The target is a histidine-containing phosphotransfer protein from rosids: MALPLPALKAQLSNFIQSMFDEGLLDGQFAQIQALQDEANPNFIAEVITSFCTDAERIITELNNYMTQPNVDFSKLESCVHQLKGSSSSIGAQRLKLACADLQQAFNEKDKGRCLQALNIITREYCNLGRKFKTLIQLEKRILANESNQQQQDGYNITGST

The starting design is a 63-residue minibinder: PSLFKTPEFKKEARDLFYKYKDLREKAGPEELEALRKQAEADYDAAFRSHGLEPQGPYRLTYP

Here is the predicted structure of the unmutated complex.
């Protein structure tokens, strides 16, 4: 049988707090959390999944452009701008800062710094992506547990608004 | 402003997120820029209809 619901909720809360403590998340993520409620219990998971899909595509494109013999800096700038915007919107603080560092390297036209900054972006995303998968798995376990508990209580929820 | 807490704005923000998530998942690469512009216009209109200045935290299509 799964963990008791209060223990599972505490596990999720502690996991998210550790992400804040590490600086992986900032206050913008709390804004996303505020949009989720009982009527919309998958919202955070959907936002995270959409972010990760876009971020993986952009990082792949960044790596492709940086490995070409003639680096197209205008496309690189567009890609990093998109990733920085997405990171800022979801509250991915470390990734946002890594994107800003790559933008600085573009402005200075320093290819060596660009390569270093792209490696950092890749590592920060891999770490964040792993933790986001764990967060989503914990949420899914909580939702499944809540559904079973409500069925065992044998009633329809009469909540409104 | 604290209007982000109103149920009406929260619902509209969520609805726009899901609308454009579905559209982007079905779109080809040449459609993504047009969808981004359309989404920005819809988010901006939602903010203004609630008396708010447009803000970026719910614009997952930011370039």
């Amino acid at each position: 049988m799964a963990l008791p619901l209060p223990a599972l909720k505490a596990q999720l809360s502690n996991f998210i707090q550790s992400m804040f403590d590490e600086g992986l998340l900032d206050g913008q993520f709390a804004q996303i959390q505020a949009l989720q409620d009982e009527a919309n219990p998958n919202f955070i998971a959907e936002v995270i999944t959409s972010f990760c899909t876009d971020a993986e595509r952009i990082i792949t494109e960044l790596n492709n452009y940086m490995t070409q013999p003639n680096v197209d800096f205008s496309k690189l700038e567009s890609c990093v701008h998109q990733l920085k915007g997405s990171s800022s919107s979801i509250g991915a603080q470390r990734l946002k800062l890594a994107c800003a560092d790559l933008q600085q390297a573009f402005n200075e036209k320093d290819k060596g710094r660009c390569l270093q900054a792209l490696n950092i972006i890749t590592r920060e995303y891999c770490n964040l992506g792993r933790k986001f998968k764990t967060l989503i798995q914990l949420e899914k376990r909580i939702l499944a547990n809540e559904s079973n508990q409500q069925q065992q209580d044998g009633y329809n929820i009469t909540g409104s608004t | 402003p604290s209007l982000f807490k109103t149920p009406e704005f929260k619902k509209e923000a969520r609805d726009l997120f899901y609308k454009y998530k579905d559209l982007r998942e079905k779109a080809g690469p040449e459609e993504l820029e047009a969808l981004r512009k359309q989404a920005e216009a819809d988010y901006d209109a939602a903010f203004r209809s609630h008396g708010l200045e447009p803000q970026g935290p719910y614009r997952l299509t930011y370039p």

All structures and binding outcomes here are computed predictions, and none has been measured in an experiment.

The binder's K5 sits in the N-terminal loop, with no steady hold on the target. Would dropping K5F from the panel mean missing a better binder? Yes, it is predicted to bind better, and it becomes the parent. F5 rests against target A34 and L35, the pose shifts, and binder R14 loses a hydrogen bond to target N40. Covering that nonpolar patch may help, though so might removing the lysine.

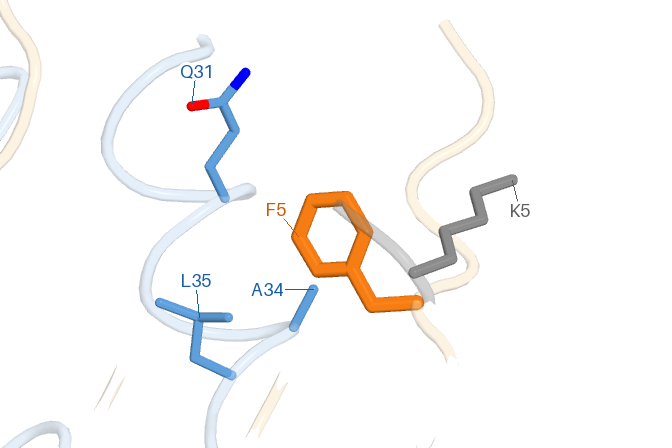
K5F beside target Q31, A34 and L35, with the old side chain in gray, the new one in orange and target residues in blue. Each close-up shows one of several predicted models, with close polar atoms joined by dashes; the discussion ignores those that don't recur across predictions.

In the binder's first helix, A13 leans on target L35 and K21 grazes target S50. Is A13L+K21I a good idea or a bad one? A bad one, as predicted binding drops. The new side chains reach only the same partners. Binder R14 regains its bond to target N40, but F5 slips off target A34. The extra bulk seems to buy little, though neither replacement can be blamed alone.

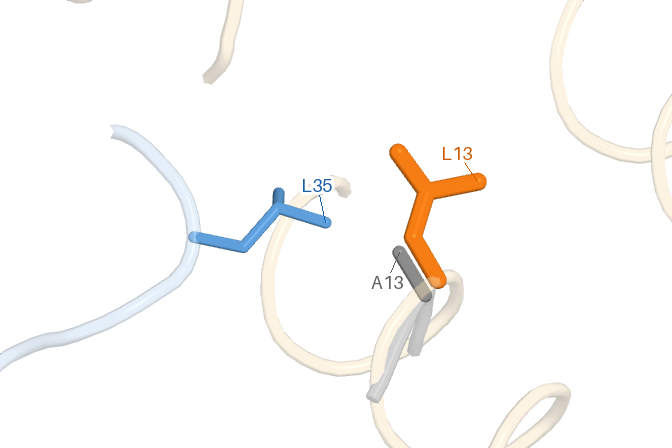
A13L with target L35.

Suppose Y62F is introduced in the binder's C-terminal loop, where Y62 lies against target G85. What happens to binding? It is predicted to improve, and the replacement carries forward. F62 only brushes target S89, and the backbone of binder R59 loses a hydrogen bond to that serine. The tyrosine hydroxyl appears dispensable, but the contacts don't explain the gain.

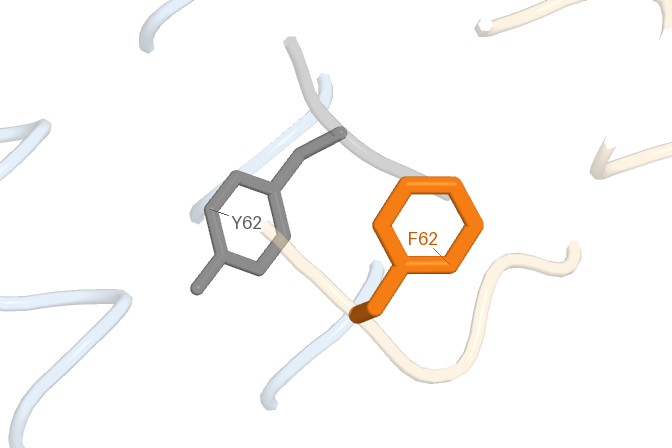
Y62F, with the old binder overlaid on the new pose.

Binder E25, in the first helix, has no steady target partner, while F47, in the second, skims target Q31. Would skipping E25D+F47Y cost us a better binder? Yes, predicted binding is far better, and both replacements join the parent.

D25 still has no partner and Y47 still only skims Q31, so the changes lie elsewhere. Binder L3 meets target Q31, F17 meets target E46, and K10 hydrogen-bonds to the backbone of target A34. Meanwhile, binder F9, K10 and Y18 let go of target L35, D37 and N40, respectively. The pair may subtly alter how the binder sits, but the credit can't be divided.

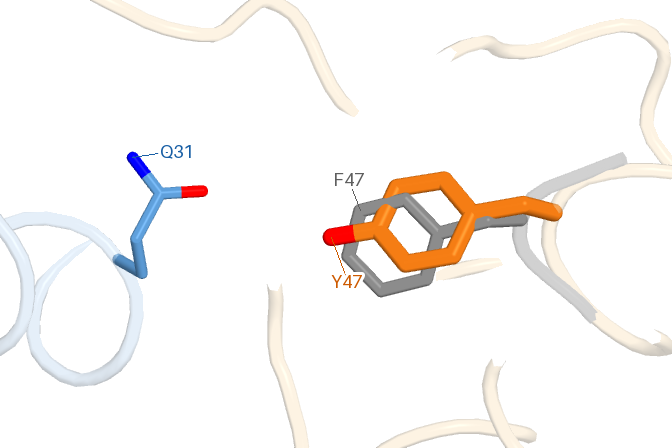
F47Y with target Q31.

In this parent, the backbones of binder R59 and F62 hydrogen-bond to target Q28 and S89, respectively. Is R59N+F62S good or bad for binding? Bad, with a large predicted drop. The backbone of N59 now takes S89, and S62 has no steady contact. Binder Y58 leaves target Q28, L60 leaves target L35, and K10 loses its bond to target A34. The original side chains may help shape the loop so that its backbone lines up with the target.

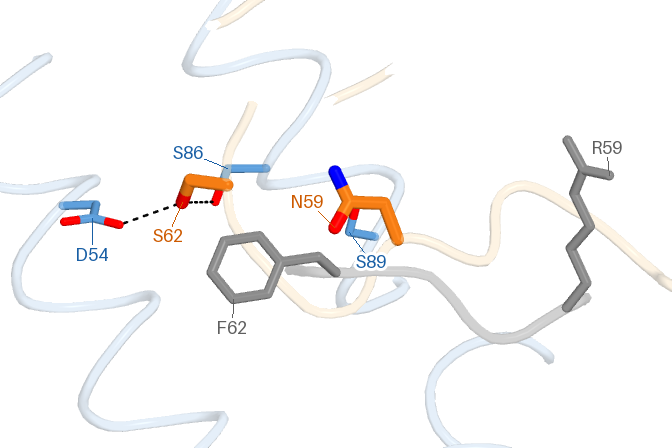
R59N+F62S near target D54, S86 and S89, with the old binder overlaid on the new pose.

Binder D22, in the first helix, has no steady contact, whereas Y58 in the C-terminal loop nestles against target D26, G27, Q28 and Q31. What would D22A+Y58H do? It is predicted to weaken binding sharply. A22 makes no contact, and H58 keeps only Q28, packing against it and adding a backbone hydrogen bond. Binder K10 and R59 lose their bonds to target A34 and Q28. The smaller ring's reduced coverage is the likelier cause, though D22A may contribute.

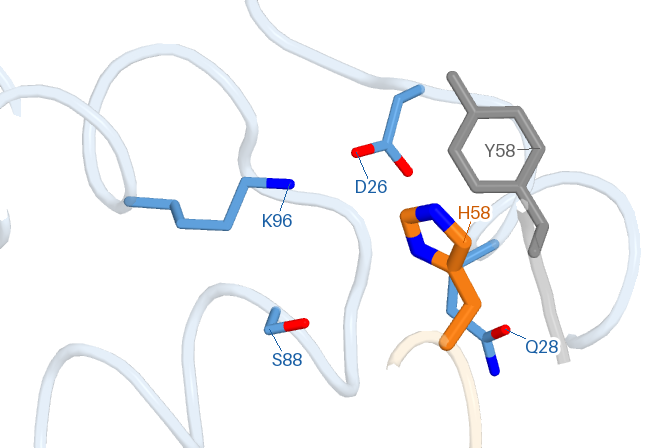
Y58H near target D26, Q28, S88 and K96, with the old binder overlaid on the new pose.

Binder F17 reaches from the first helix to target F43, E46, V47 and S50, and loop residue L60 covers target Q31, I32 and L35. Would leaving out F17N+L60F mean overlooking a better binder? No, it is predicted to be far worse. The complex can't be modelled with confidence, so there are no new contacts to trust. Asparagine plausibly gives up too much nonpolar surface, and phenylalanine may crowd the leucine's site. Either could be responsible.

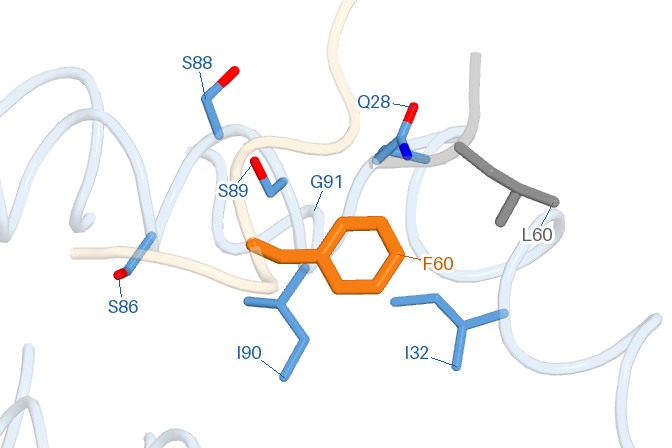
L60F near target Q28, I32, S89 and I90, with the variant overlaid on the earlier design's pose.

What about P1K, at the binder's N-terminal tip, where proline has no steady partner: good idea or bad? Neither, really, as predicted binding holds steady. K1 just grazes target Q33, probably too loosely to matter. The parent stays as it is.

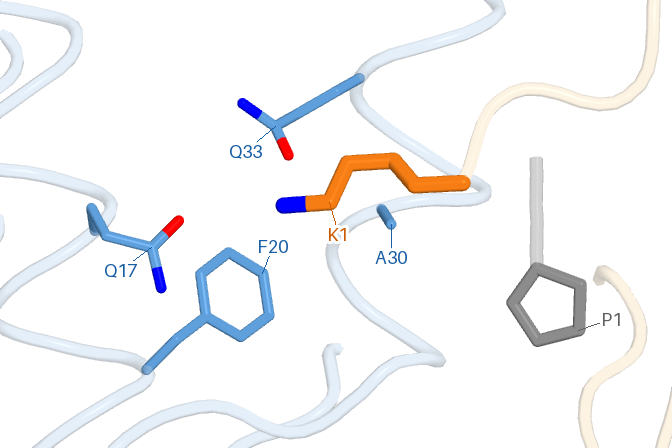
P1K with target Q17, F20, A30 and Q33.

Suppose A46L goes into the binder's second helix, where the alanine makes no steady target contact. How does binding respond? It is predicted to weaken. L46 doesn't reach the target either, yet binder T61 comes off target S89. The larger side chain might disturb the binder's own packing, but the contacts offer no direct explanation.

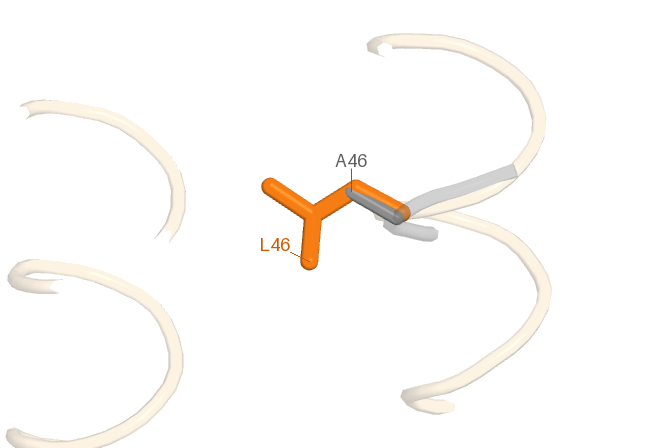
A46L in close-up, with no target residue near enough to draw.

Binder L23, in the first helix, has no lasting contact with the target. Would we miss a better binder by passing over L23K? No, it is expected to bind about the same, so the parent keeps its leucine. K23 also finds no partner, which probably explains why the added charge is tolerated.

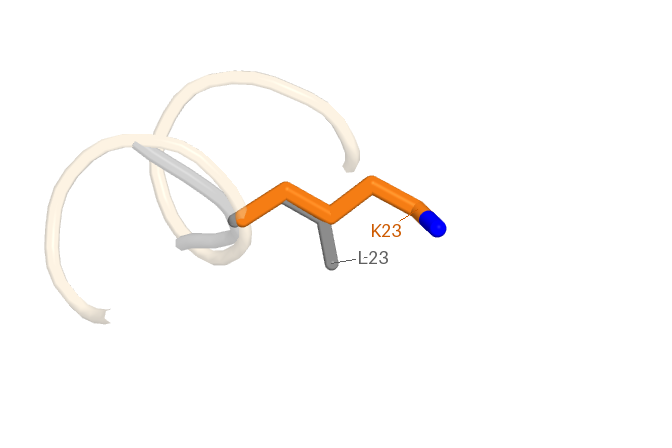
L23K in close-up, with no target residue near enough to draw.

From the binder's first helix, R14 forms a salt bridge with target D37, hydrogen-bonds to the backbone of L35, and lies against N40 and F43. Binder R59 has its backbone bond to target Q28. Is R14K+R59L a good move? No, modelled binding falls.

K14 keeps the arginine's partners and adds a hydrogen bond to N40, while L59 settles on target I32 and F43. However, the pose shifts, binder F17 loses target E46 and S50, and K10 loses target A34. New contacts for the leucine may come at the expense of the helix's fit, though the lysine could share the blame.

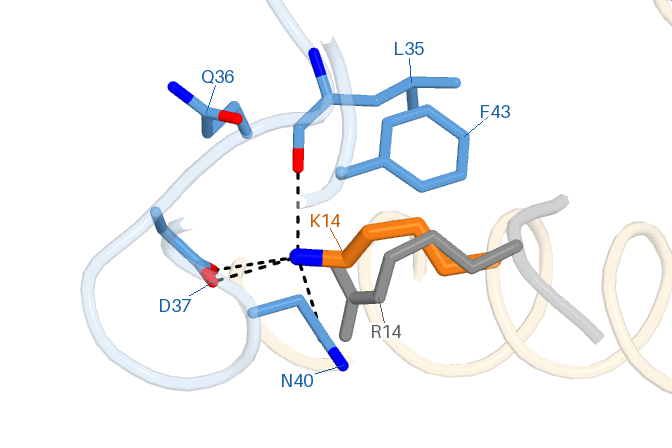
R14K with target L35, Q36, D37, N40 and F43.

Suppose R14Y+F17W replaces both that arginine, with its links to target L35 and D37, and the phenylalanine spanning target F43, E46, V47 and S50. What follows? A large predicted loss of binding. Y14 still touches N40 and F43 but forms neither the salt bridge nor the backbone bond, and W17 loses E46. Binder K10 picks up D37 while releasing A34, and binder Y18 and K21 come off target F43 and S50. Lost polar pairing and crowding by the bigger rings are both plausible causes.

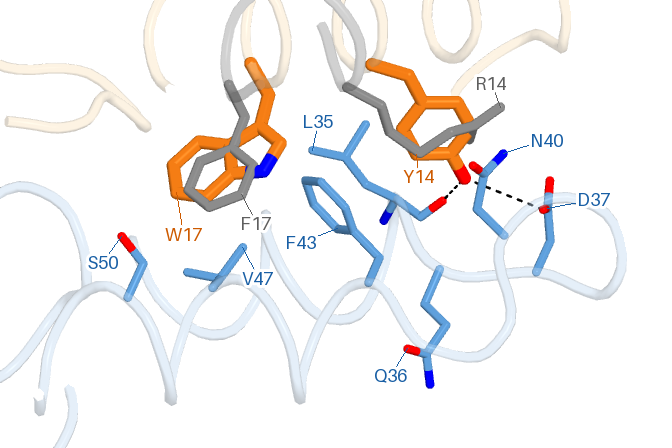
R14Y+F17W with target L35, D37, N40, F43, V47 and S50.

Binder T6, in the N-terminal loop, has no steady target partner. Would cutting T6S from the panel lose us a better binder? No, predicted binding is about the same, and T6 stays. Serine makes no contact either, so the missing methyl group apparently matters little.

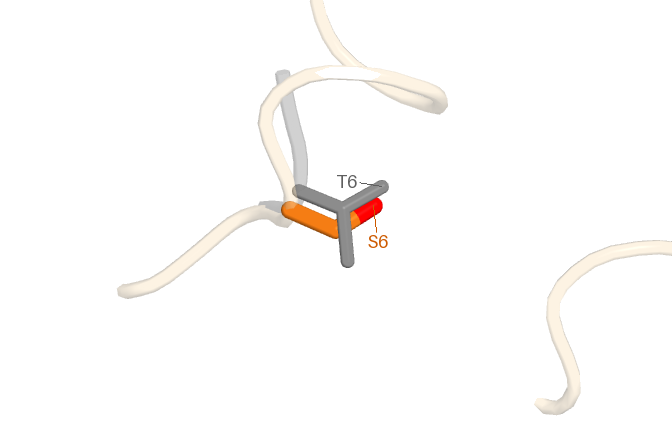
T6S in close-up, with no target residue near enough to draw.

Y58F removes just a hydroxyl from the binder ring that sits on target D26, G27, Q28 and Q31. Good idea or bad? Bad, since predicted affinity drops. F58 holds no steady contact and the pose shifts. The binder gains a few contacts near its N-terminus, but K10, E33 and R59 lose hydrogen bonds to target A34, H81 and Q28. With only one replacement here, the hydroxyl seems to help seat the ring on this polar patch, although no specific bond from it to the target appears.

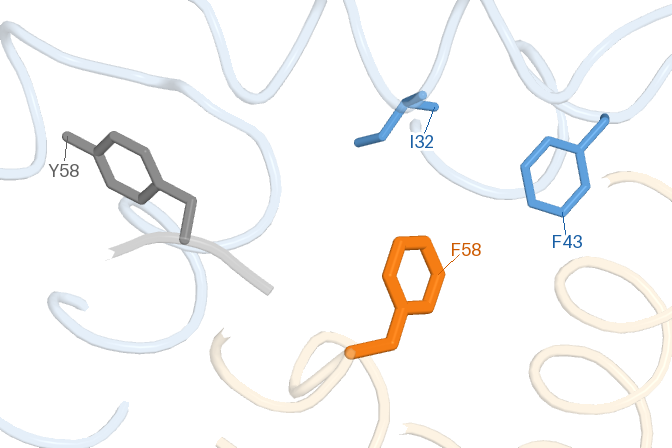
Y58F near target I32 and F43, with the old binder overlaid on the new pose.

What if F5S shrinks the binder's phenylalanine that rests on target A34 and L35? Little change is predicted, and the parent keeps F5. S5 has no steady contact, and binder L3 leaves target Q31. The ring's packing thus looks optional in this parent. The earlier gain from K5F may have come from losing lysine, or the ring may have mattered more before the other replacements.

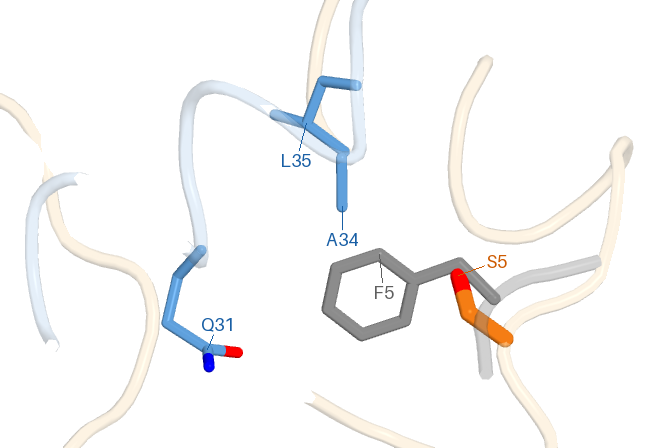
F5S with target Q31, A34 and L35.

Binder L32, in the second helix, touches target Q82, and the backbone of F62 bonds to target S89. Would setting aside L32F+F62G mean missing a better binder? No, computed binding declines steeply. F32 merely brushes target R57, G62 has no steady contact, and the pose shifts. Binder Y58 loses target G27, and R59 loses target Q28. Glycine may leave the loop too flexible, though F32 could also be at fault.

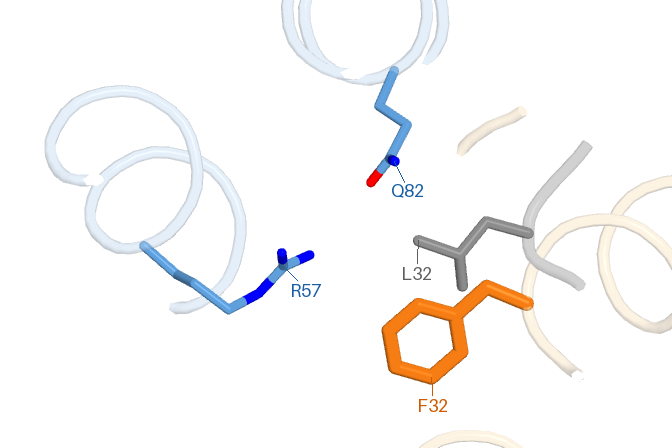
L32F with target R57 and Q82.

The binder ends in P63, tucked against target V47, S89 and I90. Does P63W help or hurt? It hurts, according to the prediction. W63 leaves that site and only skims target Q82 and S86, while binder K10 and E33 lose their bonds to target A34 and H81. A compact, rigid proline probably fits where tryptophan is too large.

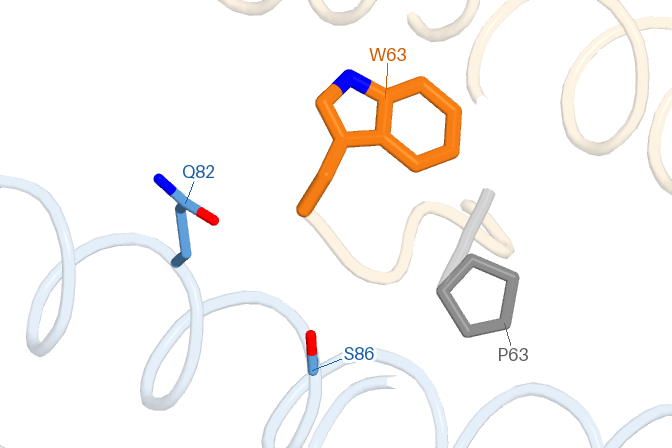
P63W near target Q82 and S86, with the old binder overlaid on the new pose.

Suppose R14I+E33H is introduced, replacing the binder's link to target D37 and L35 along with the second-helix glutamate that hydrogen-bonds to target H81. What happens? Binding is predicted to weaken greatly. I14 retains only its packing on N40 and F43, H33 has no steady partner, and the pose shifts. Removing polar anchors from both helices is a likely cause, though their shares are unknown.

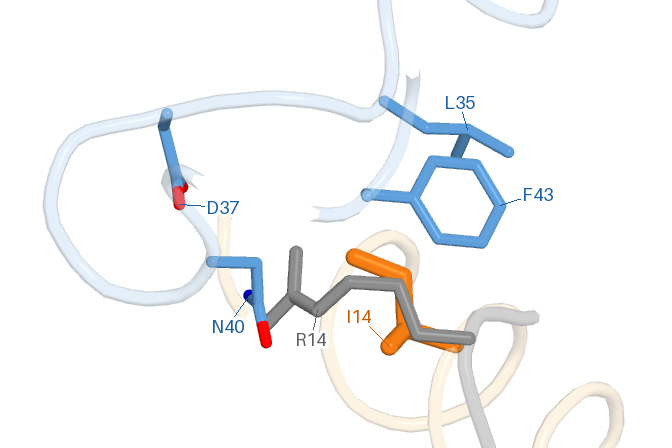
R14I with target L35, D37, N40 and F43.

Binder L3, in the N-terminal loop, lies against target Q31. Would dropping L3Y mean missing a better binder? No, it is modelled to bind about as well, and L3 stays. Y3 only grazes Q31, suggesting that this contact contributes little.

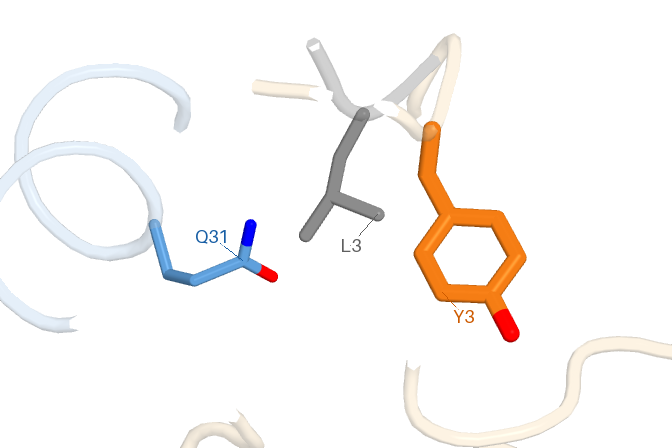
L3Y with target Q31.

The best design overall carries K5F+E25D+F47Y+Y62F. It has a confidently modelled interface and is predicted to bind far better than the starting design.

Its sequence is: PSLFFTPEFKKEARDLFYKYKDLRDKAGPEELEALRKQAEADYDAAYRSHGLEPQGPYRLTFP

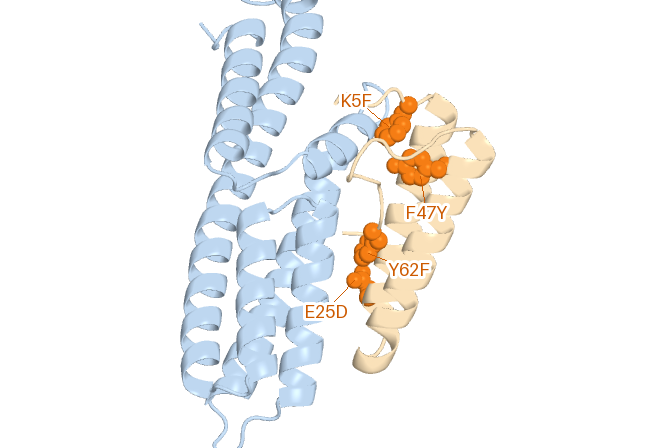
The whole final complex, with the target in pale blue, the binder in pale orange and side chains that differ from the start as orange spheres.

The predictions favor a binder that covers the target's nonpolar L35, F43 and V47 and secures the edges with polar bonds. In the first helix, that means phenylalanine at 17 and arginine at 14, whose long, positive side chain reaches target D37 and the L35 backbone. Both were only replaced in pairs, so their individual importance is inferred. Binder K10 and E33 add hydrogen bonds to target A34 and H81, which several weaker variants lose. Binder Y18 and R24 pair with target E46 and D54, though neither was varied.

In the C-terminal loop, the clearest predicted preferences are tyrosine over phenylalanine at 58, phenylalanine over tyrosine at 62, and proline over tryptophan at 63. Paired variants also argue for keeping R59 and L60, and against a small residue at 62. D25 and Y47 are favored together despite having almost no target contact.

Binder positions 1, 3, 5, 6 and 23 tolerate the replacements tried in the best design. The predictions discourage adding bulk at 46 or 63, stripping the polar anchors, and gaining a local contact at the cost of the fit along the first helix and the C-terminal loop.